Side-chain swaps in a nanobody against a LuxR-type domain protein

The target, an HTH luxR-type domain-containing protein from Rhodobacterales: MVAAPQVITDDLPADTQSVTFEKVNAGMTVLRRLETGPLPDVMLLDFDFPGFTGLKGIQTVRALLGTRPLGAVVPGAPLELARRLLAVGADAVLPVATPGVALRAAVSLLAAGQRFVIVAPTARPEGHSAAEPLSERELQVLEGICDGLQNKEIAHAFHVQEVTVKMHVRAIIRKLGARNRTQAAMIARDLGIV

The starting nanobody (VHH): QVQLVESGGGLVQAGGSLRLSCAASGSTSSIQLVGWYRQAPGKERELVAAIVIDNGSTYYADSVKGRFTISRDNAKNTVYLQMNSLKPEDTAVYYCAAYDFSRPANYWGQGTQVTVSS

Modelled complex:
Amino acid sequence: MVAAPQVITDDLPADTQSVTFEKVNAGMTVLRRLETGPLPDVMLLDFDFPGFTGLKGIQTVRALLGTRPLGAVVPGAPLELARRLLAVGADAVLPVATPGVALRAAVSLLAAGQRFVIVAPTARPEGHSAAEPLSERELQVLEGICDGLQNKEIAHAFHVQEVTVKMHVRAIIRKLGARNRTQAAMIARDLGIV
Amino acid sequence: QVQLVESGGGLVQAGGSLRLSCAASGSTSSIQLVGWYRQAPGKERELVAAIVIDNGSTYYADSVKGRFTISRDNAKNTVYLQMNSLKPEDTAVYYCAAYDFSRPANYWGQGTQVTVSS
Repeated sequence: MVAAPQVITDDLPADTQSVTFEKVNAGMTVLRRLETGPLPDVMLLDFDFPGFTGLKGIQTVRALLGTRPLGAVVPGAPLELARRLLAVGADAVLPVATPGVALRAAVSLLAAGQRFVIVAPTARPEGHSAAEPLSERELQVLEGICDGLQNKEIAHAFHVQEVTVKMHVRAIIRKLGARNRTQAAMIARDLGIV
Repeated sequence: QVQLVESGGGLVQAGGSLRLSCAASGSTSSIQLVGWYRQAPGKERELVAAIVIDNGSTYYADSVKGRFTISRDNAKNTVYLQMNSLKPEDTAVYYCAAYDFSRPANYWGQGTQVTVSS
């Protein structure tokens, strides 16, 4: 089962390796399948998948999936996030931008019971330190992100509109040189900002 | 820019052994996954074995388990496929593939012919 909307599986030949890719885009479909349906042989879960986000999402799926292979799909992982994903129950960590040939090889490794991390390099974190400093409000929002809060939860905590939090999240992502809010949280921890 | 060169193919009798080499050159530091593929005439290309460079985790297709061994020499930037107890069904062109997750990019070798006579 591939609960990762950004992962492209449509061009993979399913018949040459006896591997069938089942793509799922809805959290309720994942939950129903894991609670009542036949469990998949292997599962890939996007770190940002709705209803199963972050480290908590991986923990929840691990509990429902039992001992079956579980891969976390991330937009790019510093080694620290990859270690945490493995610690909470992932068997493998894969980049979102995994092309079909490499994806098939990685899924075959995972199905064989192997544990591994394949990350996009984070060899250039200096672009994160060289930009503008974060404002006080941006640091507060970043703490909420690192604590796993949603934008509306952060907005509630600071008595502001959710759109205001979205603006701060965009600024944080830009100033840290991150691709998304998940990477921004990882950079913040790696640099000791929060 | 990564270049892959396979070597070690040839003609061998059934029950014999061959060792394939996949030598990588160029900017190889970001290669994290290497696979051996084969393609027999009139058939689709199939994954035979794969290795994760950093931790040595391996995969084997069921058709080759117990007969083939994938290994690496990181000092030489080379991945090997030791093929034992060869069968006529193993006759194919064998390709190595490397994946660089930093660019990202896939790199393929030219292929090496393996022919197993009965």

The site was a largely nonpolar patch on the target, made of a helix running through V101, A102, A105, S108 and L109, the P95 to P99 stretch before it, and a loop from Q114 to P121 after it. The nanobody faced it with all three CDRs and some framework. Numbering is sequential along each chain, with no antibody scheme. All structures and binding effects here were computed, not measured. Each mutant was built on the best design so far, which I call the working design, and compared with it.

For S57→L/N106→V, the predicted call was weaker binding than the starting nanobody. Binder S57, in CDR2, had hydrogen bonded to target Q114 and the backbone of R115, while N106 in CDR3 only grazed target P99, V101 and A102. Leucine has no hydroxyl and needs more room, which may have mattered, but the mutant could not be placed reliably and either swap could have been responsible.

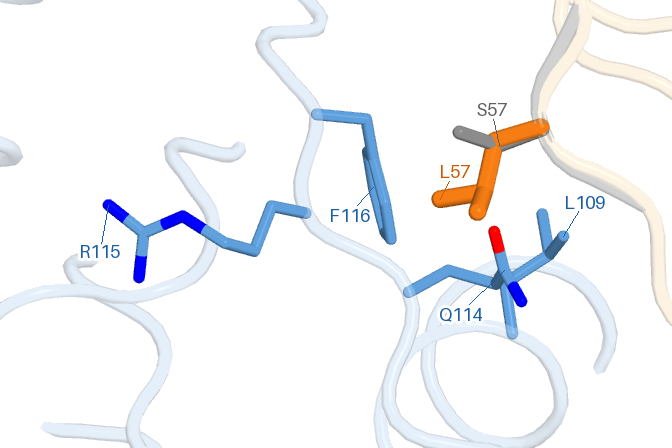
S57→L laid onto the earlier pose beside target Q114, R115 and F116, with the old side chain gray, the new one orange and target residues blue. In every panel, a dashed line is a polar contact in that particular model; the discussion ignores those that don't recur across predictions.

Binding was examined for N55→D/Y59→S/S102→T, and the computed result was a loss. In CDR2, N55 had hydrogen bonded to the target's R115 backbone and Y59 had rested against target S108 and L109; in CDR3, S102 had touched target P121. Aspartate lacks asparagine's hydrogen bond donor and serine offers little packing surface, so there were several suspects and no dependable model to separate them.

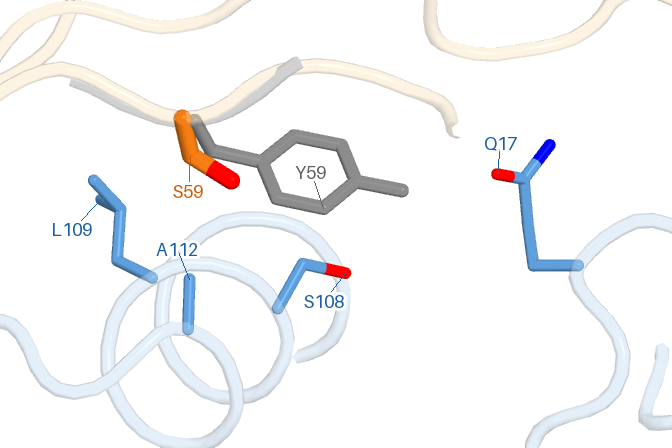
Y59→S overlaid on the earlier pose, near target S108, L109 and A112.

A quick pass on S57→K/P104→R suggested that it hurt predicted binding. This traded the serine bonded to the target's Q114 loop, and a CDR3 proline that just brushed target A97, for long, positively charged side chains. No clear pose emerged. Lysine near target R115 might be unwelcome, and losing the proline might loosen CDR3.

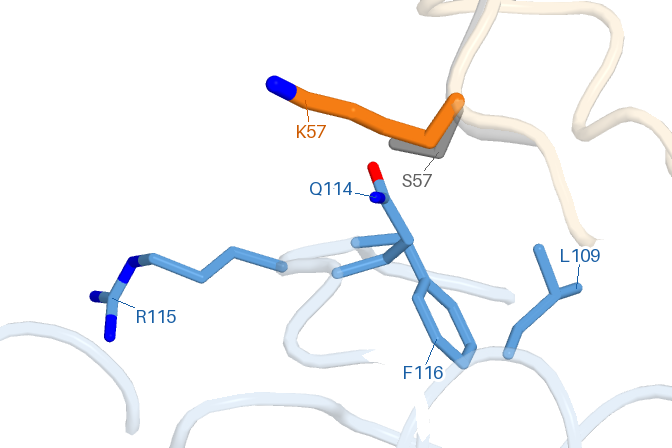
S57→K set on the earlier pose, with target Q114, R115 and F116.

With Q32→D, the modelled call was weakened binding. This CDR1 glutamine had lain against target I118 and hydrogen bonded to the backbone of V119. The mutant's placement was uncertain, but a shorter, charged side chain plausibly suited that hydrophobic stretch poorly.

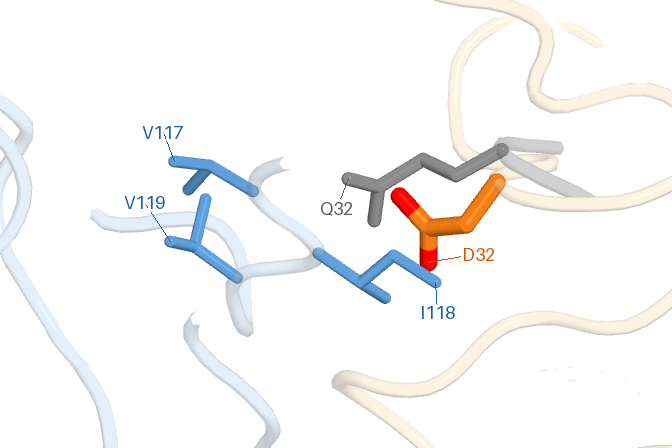
Q32→D superimposed on the earlier pose, by target V117, I118 and V119.

For Y99→F, the computed result was a gain, and it became the working design. The CDR3 tyrosine had hydrogen bonded to the backbone of target A97 and contacted P99 and A102. Phenylalanine sat against target V101 and A102 instead. Binder L33 also reached target L109, while binder Y37 lost touch with target V101. My reading is that dropping the hydroxyl let the ring settle on the nonpolar helix, which was worth more than the hydrogen bond.

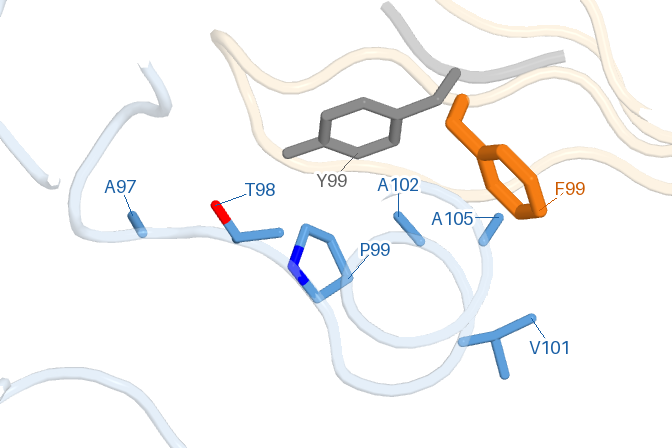
Y99→F among target A97, P99, V101 and A102.

L33→W/T58→F/F99→L seemed to hurt predicted binding badly. L33 in CDR1 had nestled against target A105 and L109, T58 in CDR2 had skimmed L109 and Q114, and F99 had covered target V101 and A102. Tryptophan may have been too large for the helix face, but with three swaps and no trustworthy pose, that remained a guess.

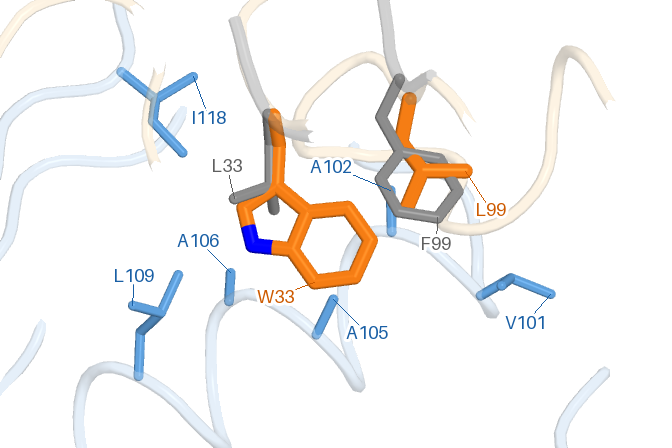
L33→W and F99→L laid onto the earlier pose, near target V101, A102, A105 and L109.

The predicted call on A50→G/N106→F was much weaker binding. A50 in CDR2 had made only glancing contact with target L109, and N106 had leaned on target P99. Such modest contacts did not explain so large a drop, and the complex was unresolved. Glycine may have loosened the base of CDR2, or the new ring may have crowded the start of the target helix.

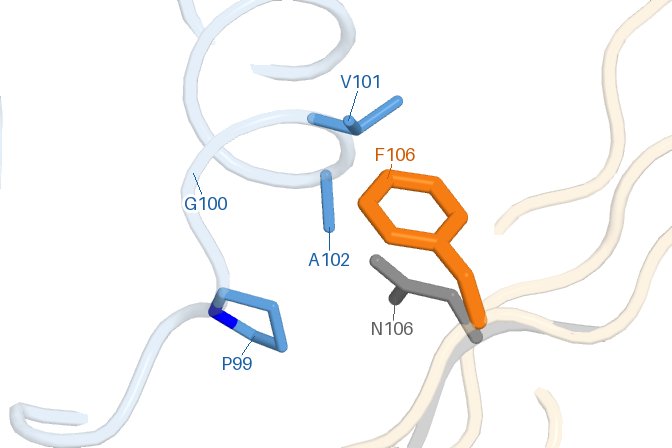
N106→F placed on the earlier pose, beside target P99, G100 and V101.

When Y59→H was examined, the computed result was a large loss. The tyrosine had covered target S108 and L109, and the histidine version found no convincing position on the target. A smaller, more polar ring may have covered the leucine poorly without lining up a useful hydrogen bond.

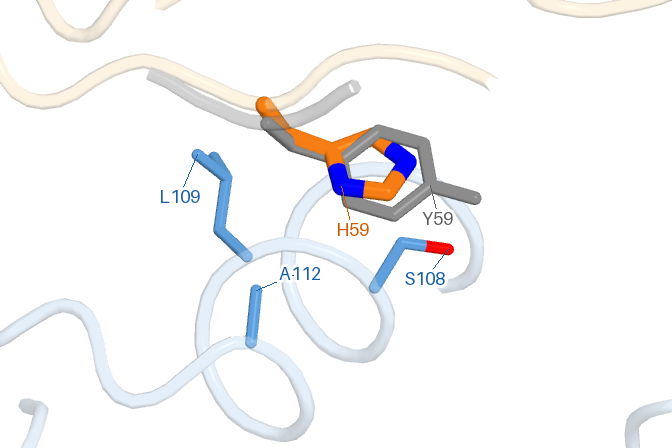
Y59→H with target S108, L109 and A112.

On a quick look, S57→P/S102→A helped predicted binding, so both swaps were carried forward. Serine 57 had touched target Q114 and hydrogen bonded to the R115 backbone. Proline gave up that bond but contacted both Q114 and F116, and binder N55 lost its own bond to R115. Alanine 102 met target P121 as the serine had. Added nonpolar contact or a stiffer CDR2 may have paid for the lost bonds, though neither swap was tested alone.

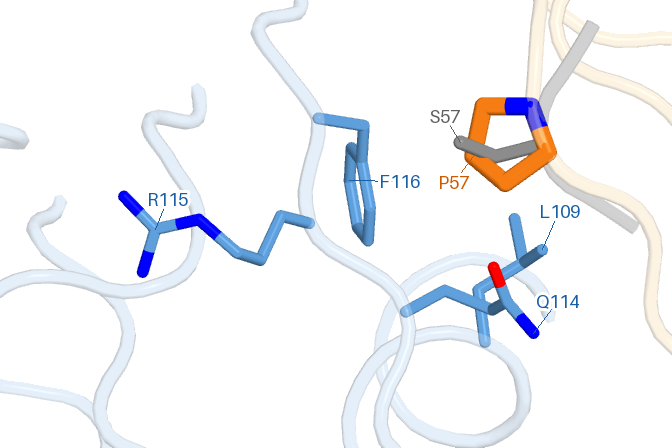
S57→P next to target Q114, R115 and F116.

For F99→L by itself, the modelled call was weaker than the working design. Leucine kept contact with target A102 but lost target V101, and binder P104 and N106 both came away from target P99. Being hydrophobic was apparently not enough; the broad ring seemed to help seat the rest of CDR3.

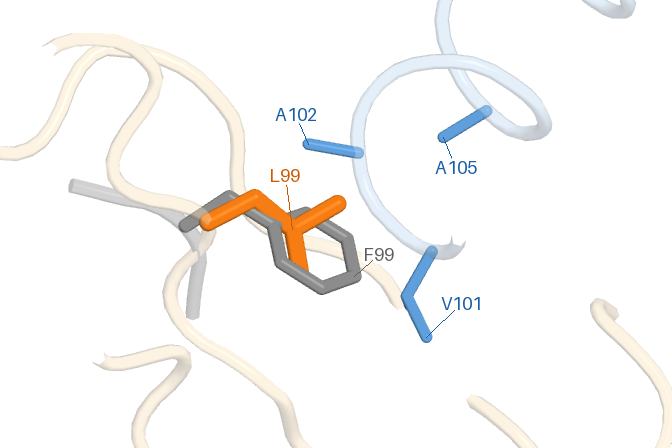
F99→L facing target V101, A102 and A105.

Binding of the F101→E mutant came out in the calculation as a heavy loss. The CDR3 phenylalanine had filled a space lined by target P95, T98, A102 and I118. No reliable complex was obtained, probably because a carboxylate there would have to shed water with no positive partner to compensate.

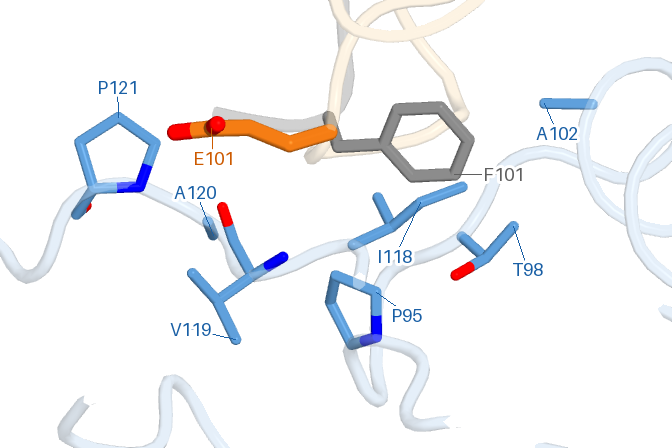
F101→E overlaid on the earlier pose, among target P95, T98, A102 and I118.

F101→V seemed to help predicted binding and was kept. The pose shifted: valine left target P95, T98 and A102 and lay along I118, V119 and A120. Framework Y37 regained contact with target V101 and hydrogen bonded to its backbone. In exchange, binder Q32 lost its bond to target V119, P57 left target F116, and P104 left target P99. I infer that a smaller side chain that was still nonpolar allowed a better overall seating.

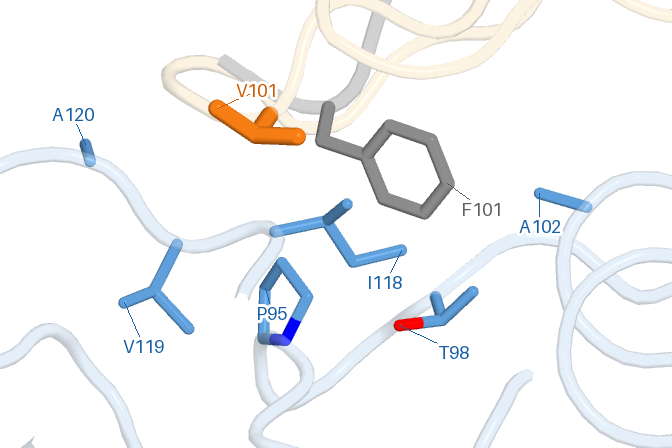
F101→V with target P95, T98, I118, V119 and A120.

The computed call for Y59→L/P104→Y was greatly weakened binding. Y59 had still been resting on target S108 and L109, and P104 on target A97. Leucine could offer no hydrogen bond to the serine, and tyrosine replaced a compact, loop-stiffening residue with a bulky one. The pose was too uncertain to say which mattered.

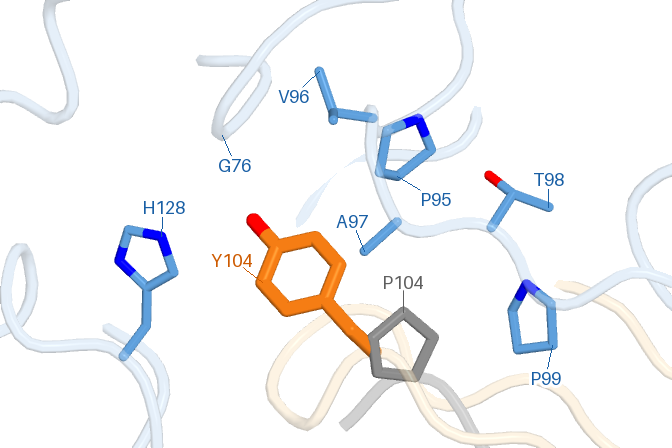
P104→Y near target P95, V96, A97 and T98.

P57→S/Y59→T/N106→E gave a predicted gain and became the working design. Where tyrosine had simply lain against target S108 and L109, threonine kept those contacts and hydrogen bonded to both the side chain and backbone of S108. The restored serine 57 added a hydrogen bond to target Q114, which proline had only touched. Binder N55 recovered its bond to the R115 backbone, and V52 picked up target L109. Glutamate 106 met target P99 much as asparagine had. The richer CDR2 hydrogen bonding looked the likeliest cause, but no single swap could be credited.

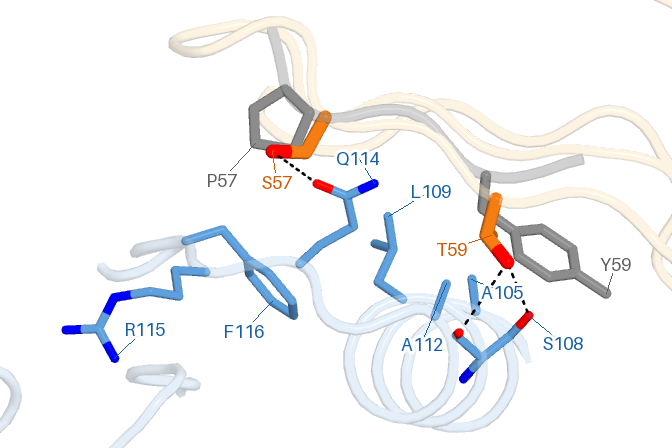
Y59→T and P57→S alongside target S108, L109, Q114 and R115.

A pass over L33→I/S57→Y/A102→L suggested serious harm to predicted binding. Binder L33 had contacted target A102, S57 had been bonded to target Q114, and binder A102 had only just reached target A120. There was no credible pose to inspect. As with leucine and lysine, a large residue at 57 appeared in a losing mutant, though again in company.

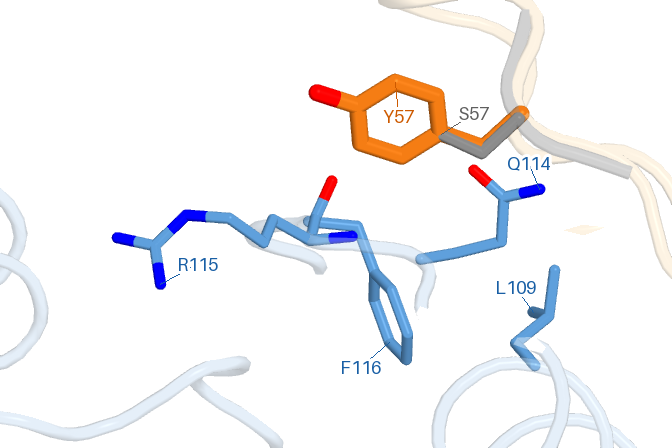
S57→Y set on the earlier pose, against target Q114, R115 and F116.

For the reversion V101→F, the modelled call was weaker binding. The ring left valine's contacts with target V119 and A120 and returned to P95, T98 and A102, still touching I118. Binder Q32 regained its bond to target V119, but binder F99 lost target P95, T98 and P99 and moved against target V101. The two rings apparently competed for one hollow, which would explain why valine did better: it left that space to F99.

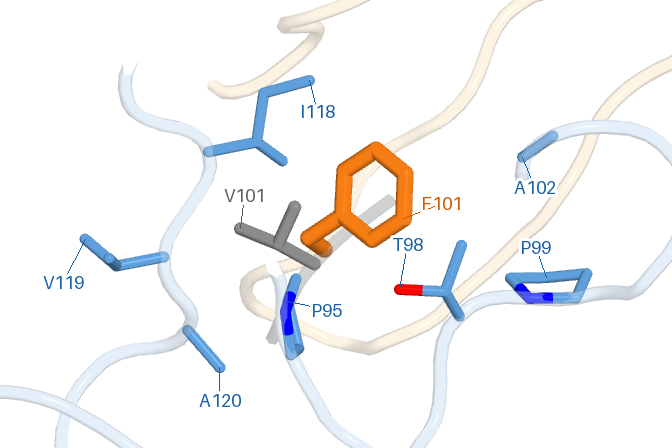
V101→F among target P95, T98, A102 and I118.

The best design overall carried Y59→T/Y99→F/F101→V/S102→A/N106→E, with position 57 back at serine. It was predicted to bind far better than the start, with a confidently modelled interface.

Its sequence: QVQLVESGGGLVQAGGSLRLSCAASGSTSSIQLVGWYRQAPGKERELVAAIVIDNGSTTYADSVKGRFTISRDNAKNTVYLQMNSLKPEDTAVYYCAAFDVARPAEYWGQGTQVTVSS

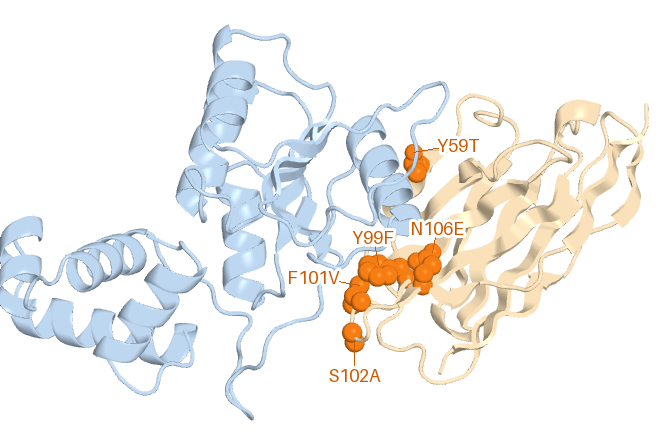
The final complex, target pale blue and nanobody pale orange, with side chains that differ from the start as orange spheres.

For this target, the predictions favored a nonpolar center with hydrogen bonds around it. The clearest preferences were in CDR3: phenylalanine at binder 99, filling the hollow between target P95, T98, P99, A102 and I118, and a small hydrophobe at binder 101, along target I118 to A120. In CDR2 they favored compact polar residues, with T59 bonding to target S108, S57 to Q114 and N55 to the R115 backbone, although that evidence came from combined swaps and proline also served at 57. Binder L33, Y37, L47 and W108 covered the target helix, V52 met target L109 and F116, and Q32 lay on target I118.

The predictions argued against acidic residues at binder 32 or 101, leucine or tyrosine at 99, a second ring at 101, and histidine at 59. Large side chains at 57 and replacements for P104 also looked best avoided, with the caveat that they were only ever tried alongside other swaps.